The target is a tetratricopeptide repeat protein from an unclassified Wolbachia.

Target sequence: MFERVSPVFEKHYGSGHIQVAKLLVSHGGTHGDLGDHKEKKELLEQAFPIFEEHYGPDHPEVAKLLADLCEVYGTLGDHKKQQESFARAVSIFKEHQSPNHF

Starting nanobody, numbered sequentially along the chain: QVQLQESGGGLEQPGGSLRLSCATSGVIRGIYFMGWYRQAPGKQRELVATFSSGGLTDYADFVEGRFTISRDNAKNTVYLQMNGLRPEDTAVYYCHAVDSLGFLSSQGDYWGQGTQVTVSS

Predicted starting complex, target first:
Amino acid sequence: MFERVSPVFEKHYGSGHIQVAKLLVSHGGTHGDLGDHKEKKELLEQAFPIFEEHYGPDHPEVAKLLADLCEVYGTLGDHKKQQESFARAVSIFKEHQSPNHF
Amino acid sequence: QVQLQESGGGLEQPGGSLRLSCATSGVIRGIYFMGWYRQAPGKQRELVATFSSGGLTDYADFVEGRFTISRDNAKNTVYLQMNGLRPEDTAVYYCHAVDSLGFLSSQGDYWGQGTQVTVSS
């Protein structure tokens, strides 16, 4: 069901649209809740370049997605990507110290 | 709703110690990052320490090994053990948490109200 929703949204909004990426994140969260961590990872990875392009690579919204990726990589045992996602999220949080960015 | 409550602040002497606590309450999907920020008068808020759900930690350079972040997963509580306190550590300390982004319209992160730490000069 969620996979079919993604193609319909892509037709309506285009595959690179931020609204599509936000739905991919929501869809990934649902898979994670069901224990489907590999599918969660794939959906978040698909959303990530769209988040970067829309917000910019150092934006707090990108850091929050990196935090979600950090968790899923850890769950799947990809400790290299876990560490990389952690370090990058922390770097962004260190640069954005105001409440109006969160 | 998720709420963060800091405690453990207070007045201390240089070289002294304090332990800050940040407890979470409310409906939580899964908090992935927790951490501490501080804001001194007239300065911008700055990251002090952060802790991921996977146990990875990071500290600001000014910590210089004096502070330790830890987490009690059973209580959803994060601690900041502050040793070797200096007058420069005087600030309001804020807890920050990043929850799962599974909510379409939610922020994905939360802030506490802050706890004052004052180190006499």
């Amino acid at each position: 069901m969620f996979e079919r929703v993604s193609p319909v949204f892509e037709k309506h909004y285009g595959s690179g649209h931020i609204q599509v990426a936000k739905l991919l994140v929501s869809h990934g969260g649902t898979h994670g809740d069901l224990g489907d961590h590999k599918e969660k990872k794939e959906l978040l990875e698909q959303a990530f370049p769209i988040f970067e392009e829309h917000y910019g690579p150092d934006h707090p919204e990108v850091a929050k997605l990196l935090a979600d990726l950090c968790e899923v990589y850890g769950t799947l045992g990809d400790h290299k990507k876990q560490q990389e996602s952690f370090a990058r999220a922390v770097s962004i949080f260190k640069e954005h110290q105001s409440p109006n960015h969160f | 709703q998720v709420q963060l409550q800091e405690s453990g602040g207070g007045l201390e002497q240089p070289g002294g110690s304090l332990r800050l606590s940040c407890a979470t309450s409310g409906v939580i999907r899964g908090i992935y990052f927790m951490g501490w920020y501080r804001q001194a008068p007239g300065k911008q808020r700055e990251l002090v320490a952060t802790f991921s759900s996977g146990g990875l930690t990071d500290y600001a350079d000014f910590v210089e090994g004096r502070f330790t972040i830890s987490r009690d997963n059973a209580k959803n509580t994060v601690y900041l053990q502050m040793n070797g306190l200096r007058p420069e550590d005087t600030a309001v300390y804020y807890c920050h948490a990043v929850d799962s982004l599974g909510f379409l319209s939610s922020q994905g992160d939360y802030w506490g109200q802050g706890t004052q730490v004052t180190v006499s000069s």

All structures and binding outcomes here are computed predictions, not measurements.

## Candidate 1: Gly102Asn and Asp109Gly

Do Gly102Asn and Asp109Gly, both in CDR3, strengthen or weaken the complex?

Result: They greatly weaken the predicted complex, so the starting design remains the parent sequence.

In the parent, binder Asp109 forms a salt bridge with target Lys64, while Gly102 grazes target Ser26 and Gly29. The variant cannot be placed reliably on the target. Losing the charge pair is a plausible cause, but the two mutations cannot be separated.

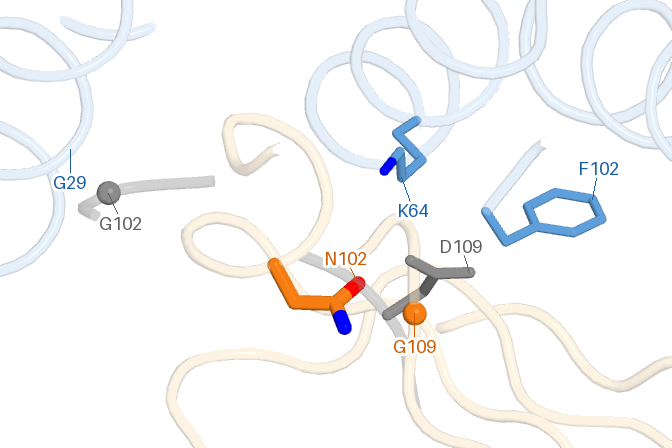
Asp109Gly and Gly102Asn are laid onto the parent's pose near target Gly29, Lys64 and Phe102, with old side chains gray, new ones orange and target residues blue. Dashes in these pictures mark polar contacts in a single prediction; some don't hold up in repeat predictions, and the text doesn't count them.

## Candidate 2: Tyr32Arg

Would the CDR1 variant Tyr32Arg bind better or worse than the parent sequence?

Result: Far better, by prediction, and it becomes the parent.

Binder Tyr32 hydrogen-bonds to target Lys40 and Asp68 and rests against Glu71. Arginine forms salt bridges with both Asp68 and Glu71 and lies against target Ala67. Pairing with this acidic patch apparently outweighs the cost of sitting near the positive Lys40.

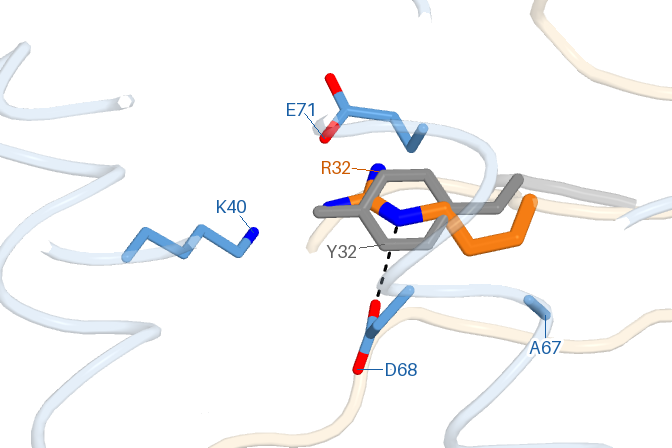
Tyr32Arg is shown with target Lys40, Ala67, Asp68 and Glu71.

## Candidate 3: Gly54Ala and Gly102Ser

What is the call on Gly54Ala in CDR2 with Gly102Ser in CDR3: keep, cut or indifferent?

Result: Cut; predicted binding worsens.

Binder position 54 only brushes target Gln82 with either residue. Ser102 loses glycine's faint contact with target Ser26, and a backbone hydrogen bond between binder Gln107 and target Lys64 disappears. Either glycine may permit a useful loop shape, though the contacts do not settle this.

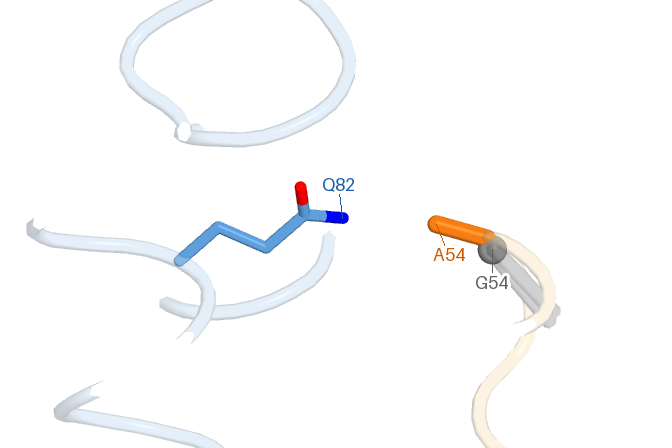
Gly54Ala is shown beside target Gln82.

## Candidate 4: Phe33Ala and Gly102Glu

Would ordering Phe33Ala in CDR1 with Gly102Glu in CDR3 give a better binder?

Result: No, a worse binder is predicted.

Binder Phe33 sits in a hydrophobic patch formed by target Ala67, Phe86, Ala89 and Phe93, and alanine loses these contacts. Glu102 gains a salt bridge with target Lys40 but approaches the like-charged Asp68, while other CDR3 contacts rearrange. Vacating the patch probably hurts, although the glutamate may contribute.

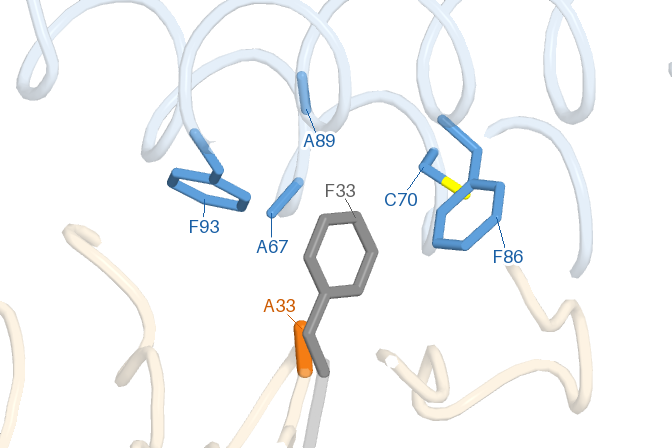
Phe33Ala is shown with target Ala67, Phe86, Ala89 and Phe93.

## Candidate 5: Phe33Met

If Phe33Met were the only difference from the parent sequence, would binding remain the same?

Result: Yes, predicted binding stays about the same, and the parent keeps Phe33.

Methionine still reaches target Ala67, Phe86 and Ala89, though not Phe93, and binder Leu47 loses contact with target Lys94. A flexible, nonpolar side chain seems able to stand in for the ring in this parent.

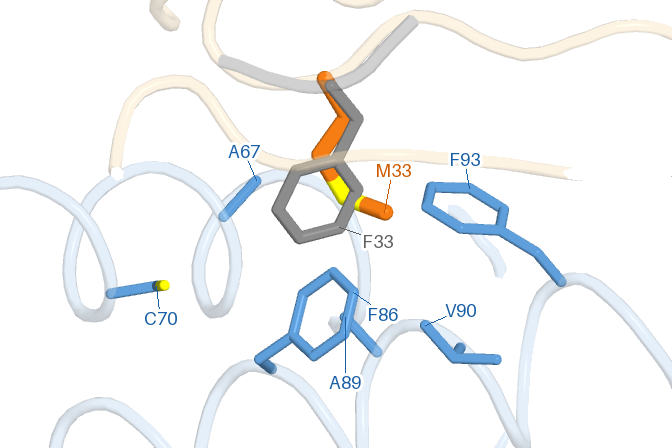
Phe33Met is shown among target Ala67, Phe86, Ala89 and Phe93.

## Candidate 6: Val98Leu and Phe103Ile

If Val98Leu and Phe103Ile were adopted in CDR3, would they be worth keeping?

Result: Yes, predicted binding improves, and both enter the parent sequence.

Binder Leu98 retains valine's contact with target Phe93 and also reaches Lys64. Ile103 gives up phenylalanine's packing and backbone hydrogen bond with target Ser26. Nearby, binder Ser100 gains a hydrogen bond to target Asp68, and binder Leu101 and Leu104 meet target Phe51 and Ser26, respectively, while some other loop contacts lapse. Leucine's longer reach may help, but neither mutation can be credited alone.

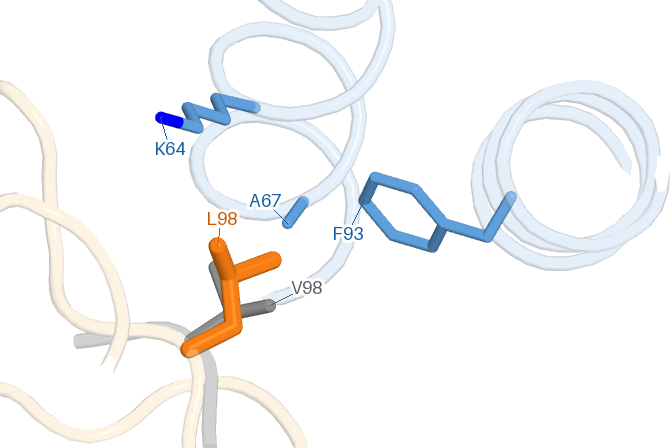
Val98Leu is shown with target Lys64, Ala67 and Phe93.

## Candidate 7: Thr57Ser

Does Thr57Ser in CDR2 strengthen or weaken the complex?

Result: Neither, according to the prediction, so Thr57 stays.

Both side chains only skim target Phe86. Serine keeps the hydroxyl and drops a methyl group that appears to add little to the interface.

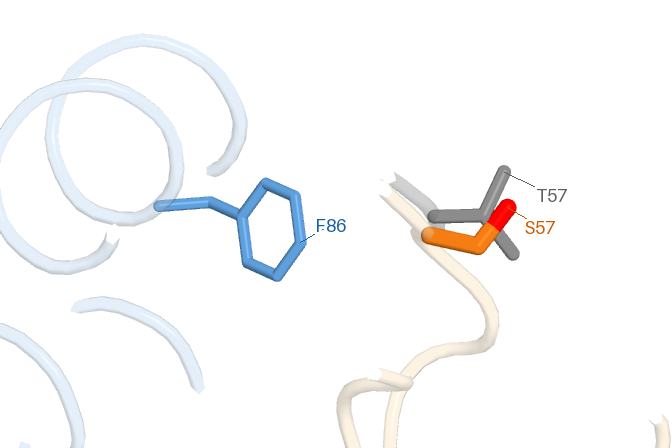
Thr57Ser is shown beside target Phe86.

## Candidate 8: Phe33Met and Thr57Ala

Would a variant with Phe33Met and Thr57Ala bind better or worse than the parent sequence?

Result: It is predicted to bind worse.

Binder Met33 contacts target Ala67, Phe86 and Phe93 but misses Ala89, while Ala57 remains at the fringe of target Phe86. Binder Gln44 gains contact with target Gln97. Because methionine is tolerated in candidate 5, the cost may come from alanine or from methionine suiting the updated parent less well.

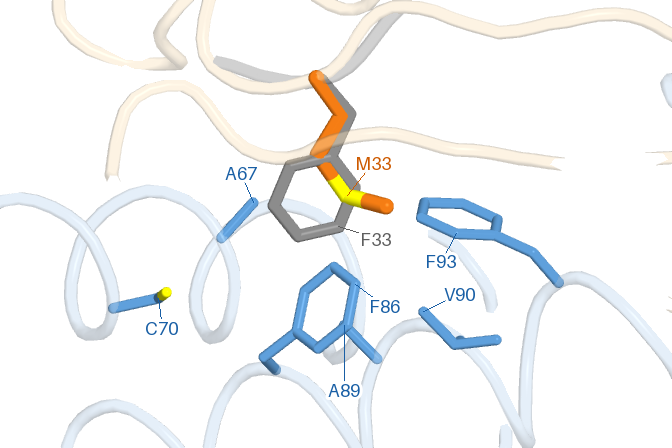
Phe33Met is shown with target Ala67, Phe86, Ala89 and Phe93.

## Candidate 9: His96Phe

Is His96Phe, at the base of CDR3, one to keep, cut or treat with indifference?

Result: Cut; modelled binding worsens.

Binder His96 has no lasting target contact in this parent. Phenylalanine reaches target Pro99, and binder Gln44 meets target Gln97, but binder Leu101 loses target Phe51. The larger ring may unsettle CDR3, costing more than the new contacts return.

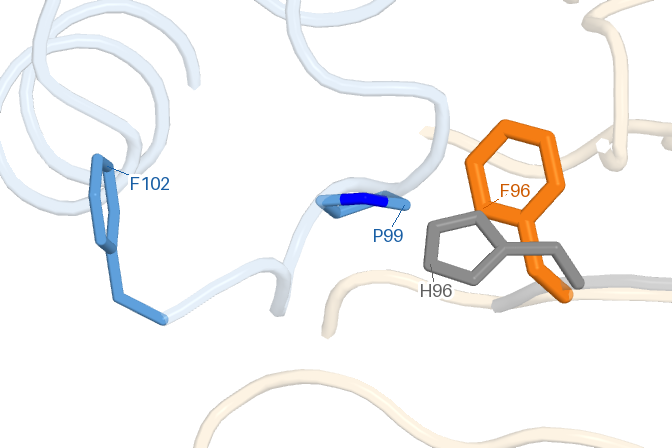
His96Phe is shown near target Pro99 and Phe102.

## Candidate 10: Asp58His and Tyr59Leu

Would ordering Asp58His with Tyr59Leu, both in CDR2, give a better binder?

Result: No, an equivalent binder is expected, and the parent is unchanged.

Binder His58 lies against target Phe86 and Val90 as aspartate does, but lacks the salt bridge to Lys94. Leu59 loses a marginal contact with that lysine, and binder Thr50 parts from target Val90. The salt bridge therefore looks dispensable here, perhaps because water competes for those charges.

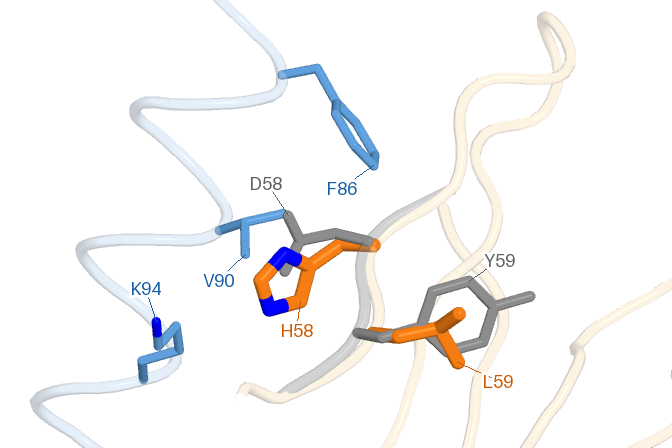
Asp58His and Tyr59Leu are shown with target Phe86, Val90 and Lys94.

## Candidate 11: Ser53Pro

With Ser53Pro in CDR2 as the only mutation, would binding remain the same?

Result: No, predicted binding falls sharply.

Binder Ser53 makes only glancing contact with target Glu71. Proline loses it, and the hydrogen bond from binder Ser100 to target Asp68 also goes. These losses hardly explain so large a drop. Proline restricts the backbone and removes its amide hydrogen, so it may distort the loop.

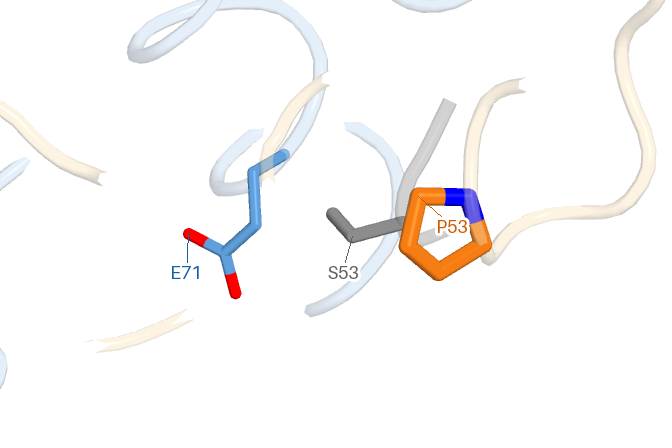
Ser53Pro is shown beside target Glu71.

## Candidate 12: Leu101Tyr and Leu104Glu

Would Leu101Tyr and Leu104Glu in CDR3 be worth keeping if adopted?

Result: No, computed binding declines with them.

Binder Tyr101 preserves the contacts with target Phe51 and Lys64 and the backbone hydrogen bond to Asp68. It trades target Leu65 for Val25 and adds a hydrogen bond to Glu61. Binder Glu104 leaves target Ser26, which binder Ile103 picks up, and binder Ser100 loses its bond to Asp68. Either more polar replacement could be responsible.

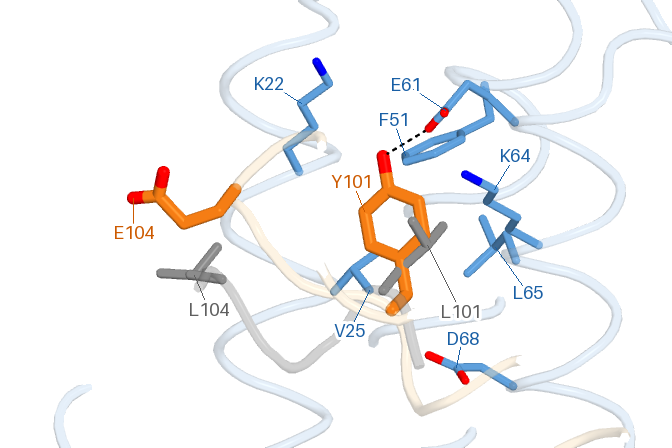
Leu101Tyr and Leu104Glu are shown with target Val25, Phe51, Glu61, Lys64, Leu65 and Asp68.

## Candidate 13: Leu98Gly

Does Leu98Gly in CDR3 strengthen or weaken the complex?

Result: It weakens the modelled complex severely.

Glycine has no side chain to span target Lys64 and Phe93, and the binder shifts position. Binder Arg32 loses its packing against target Glu71, and binder Phe33 loses target Phe86. New hydrogen bonds to target Lys64 and Gln82 do not compensate, suggesting that Leu98 helps seat the whole interface.

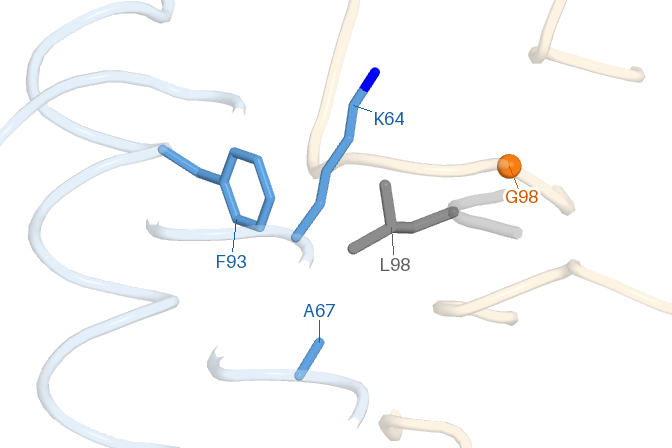
Leu98Gly is shown with target Lys64, Ala67 and Phe93.

## Candidate 14: Ser100Arg

Would the CDR3 variant Ser100Arg bind better or worse than the parent sequence?

Result: Neither; predicted binding is about the same, so Ser100 stays.

Arginine exchanges serine's hydrogen bond to target Asp68 for a salt bridge with target Asp33. Meanwhile, binder Arg29 loses its own bridge to Asp33. One arginine effectively replaces the other, which may explain the lack of gain.

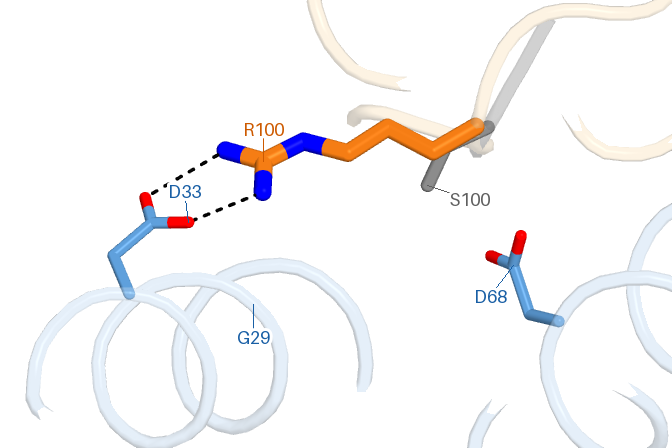
Ser100Arg is shown with target Gly29, Asp33 and Asp68.

## Candidate 15: Arg29Pro and Asp58Lys

What is the call on Arg29Pro in CDR1 with Asp58Lys in CDR2: keep, cut or indifferent?

Result: Cut; predicted binding is far worse.

Binder Pro29 loses the salt bridge to target Asp33. Lys58 still touches target Phe86 and Val90 but cannot pair with Lys94, and binder Thr50 loses target Phe86. Candidates 10 and 14 each tolerate losing one of these bridges, although in 14 Asp33 finds another partner. The cause here could be the double loss, proline's rigidity or the reversed charge.

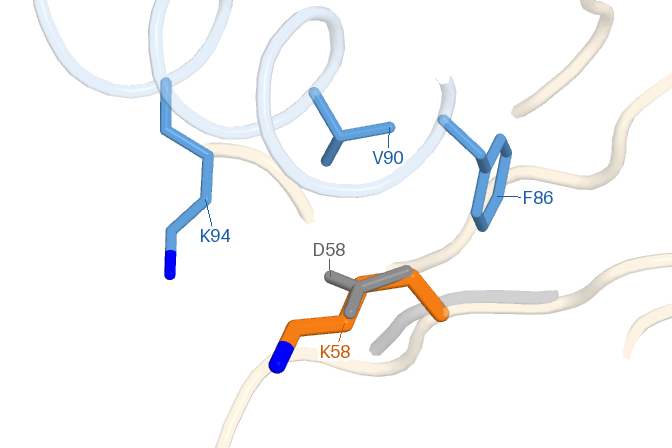
Asp58Lys is shown with target Phe86, Val90 and Lys94.

## Candidate 16: Phe33Tyr

Would ordering the CDR1 mutation Phe33Tyr give a better binder?

Result: No, a much worse binder is predicted.

Binder Phe33 nestles among target Ala67, Phe86, Ala89 and Phe93, whereas the tyrosine variant yields no trustworthy bound structure. The only addition is a hydroxyl, which probably finds too little room or no hydrogen-bond partner in this nonpolar patch.

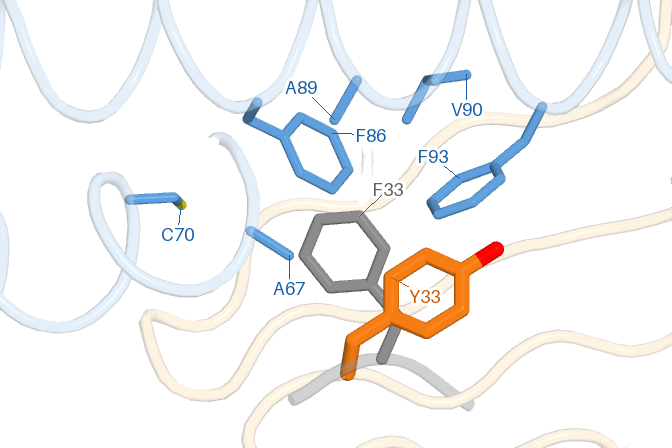
Phe33Tyr is shown with target Ala67, Phe86, Ala89 and Phe93.

## Candidate 17: Leu56Lys

If Leu56Lys in CDR2 were the only difference from the parent sequence, would binding remain the same?

Result: No, it is expected to decrease.

Binder Leu56 leans on target Gln82 and Phe86. Lysine keeps both contacts and adds a hydrogen bond to target Gln83, so the contacts alone do not explain the decline. Partly burying a charge beside an aromatic ring may cost more than that bond repays.

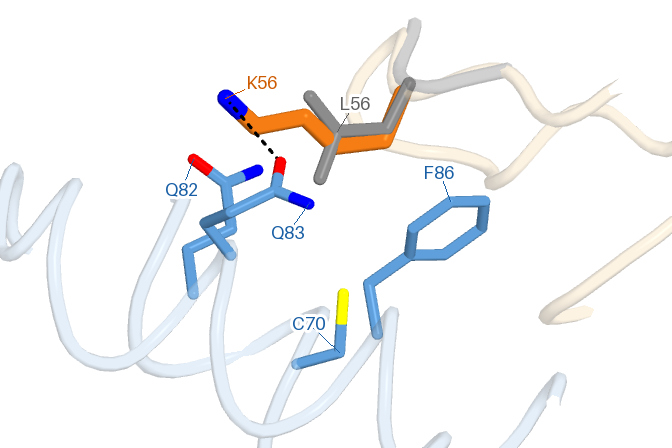
Leu56Lys is shown with target Cys70, Gln82, Gln83 and Phe86.

## What the target wants from a binder

The best design carries Tyr32Arg, Val98Leu and Phe103Ile. It is predicted to bind far better than the start, with a confidently modelled interface.

Final sequence: QVQLQESGGGLEQPGGSLRLSCATSGVIRGIRFMGWYRQAPGKQRELVATFSSGGLTDYADFVEGRFTISRDNAKNTVYLQMNGLRPEDTAVYYCHALDSLGILSSQGDYWGQGTQVTVSS

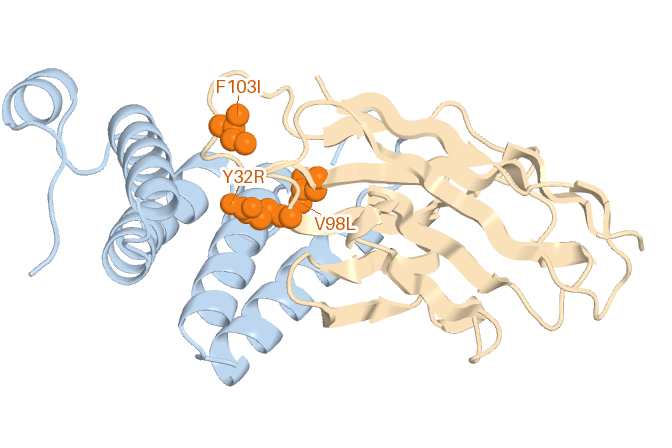
The final complex shows the target in pale blue and the binder in pale orange, with Tyr32Arg, Val98Leu and Phe103Ile as orange spheres.

The predictions favor arginine at binder position 32, facing target Asp68 and Glu71, alongside a nonpolar core. That core uses phenylalanine at binder 33 against target Phe86 and Phe93, with methionine tolerated in one setting. It also uses leucine at 98 across target Lys64 and Phe93, and leucine at 56 beside Phe86. Binder Leu101, against target Phe51 and Leu65, and binder Asp109, paired with target Lys64, also look worth preserving, as does binder Gly102, though the evidence for these comes only from paired mutations.

The predictions tolerate serine at binder 57, histidine at 58 with leucine at 59, and arginine at 100. They disfavor tyrosine at 33, proline at 53, lysine at 56, phenylalanine at 96, glycine at 98, and proline at 29 combined with lysine at 58. Overall, they favor matching the acidic patch while keeping the hydrophobic patch covered by nonpolar side chains.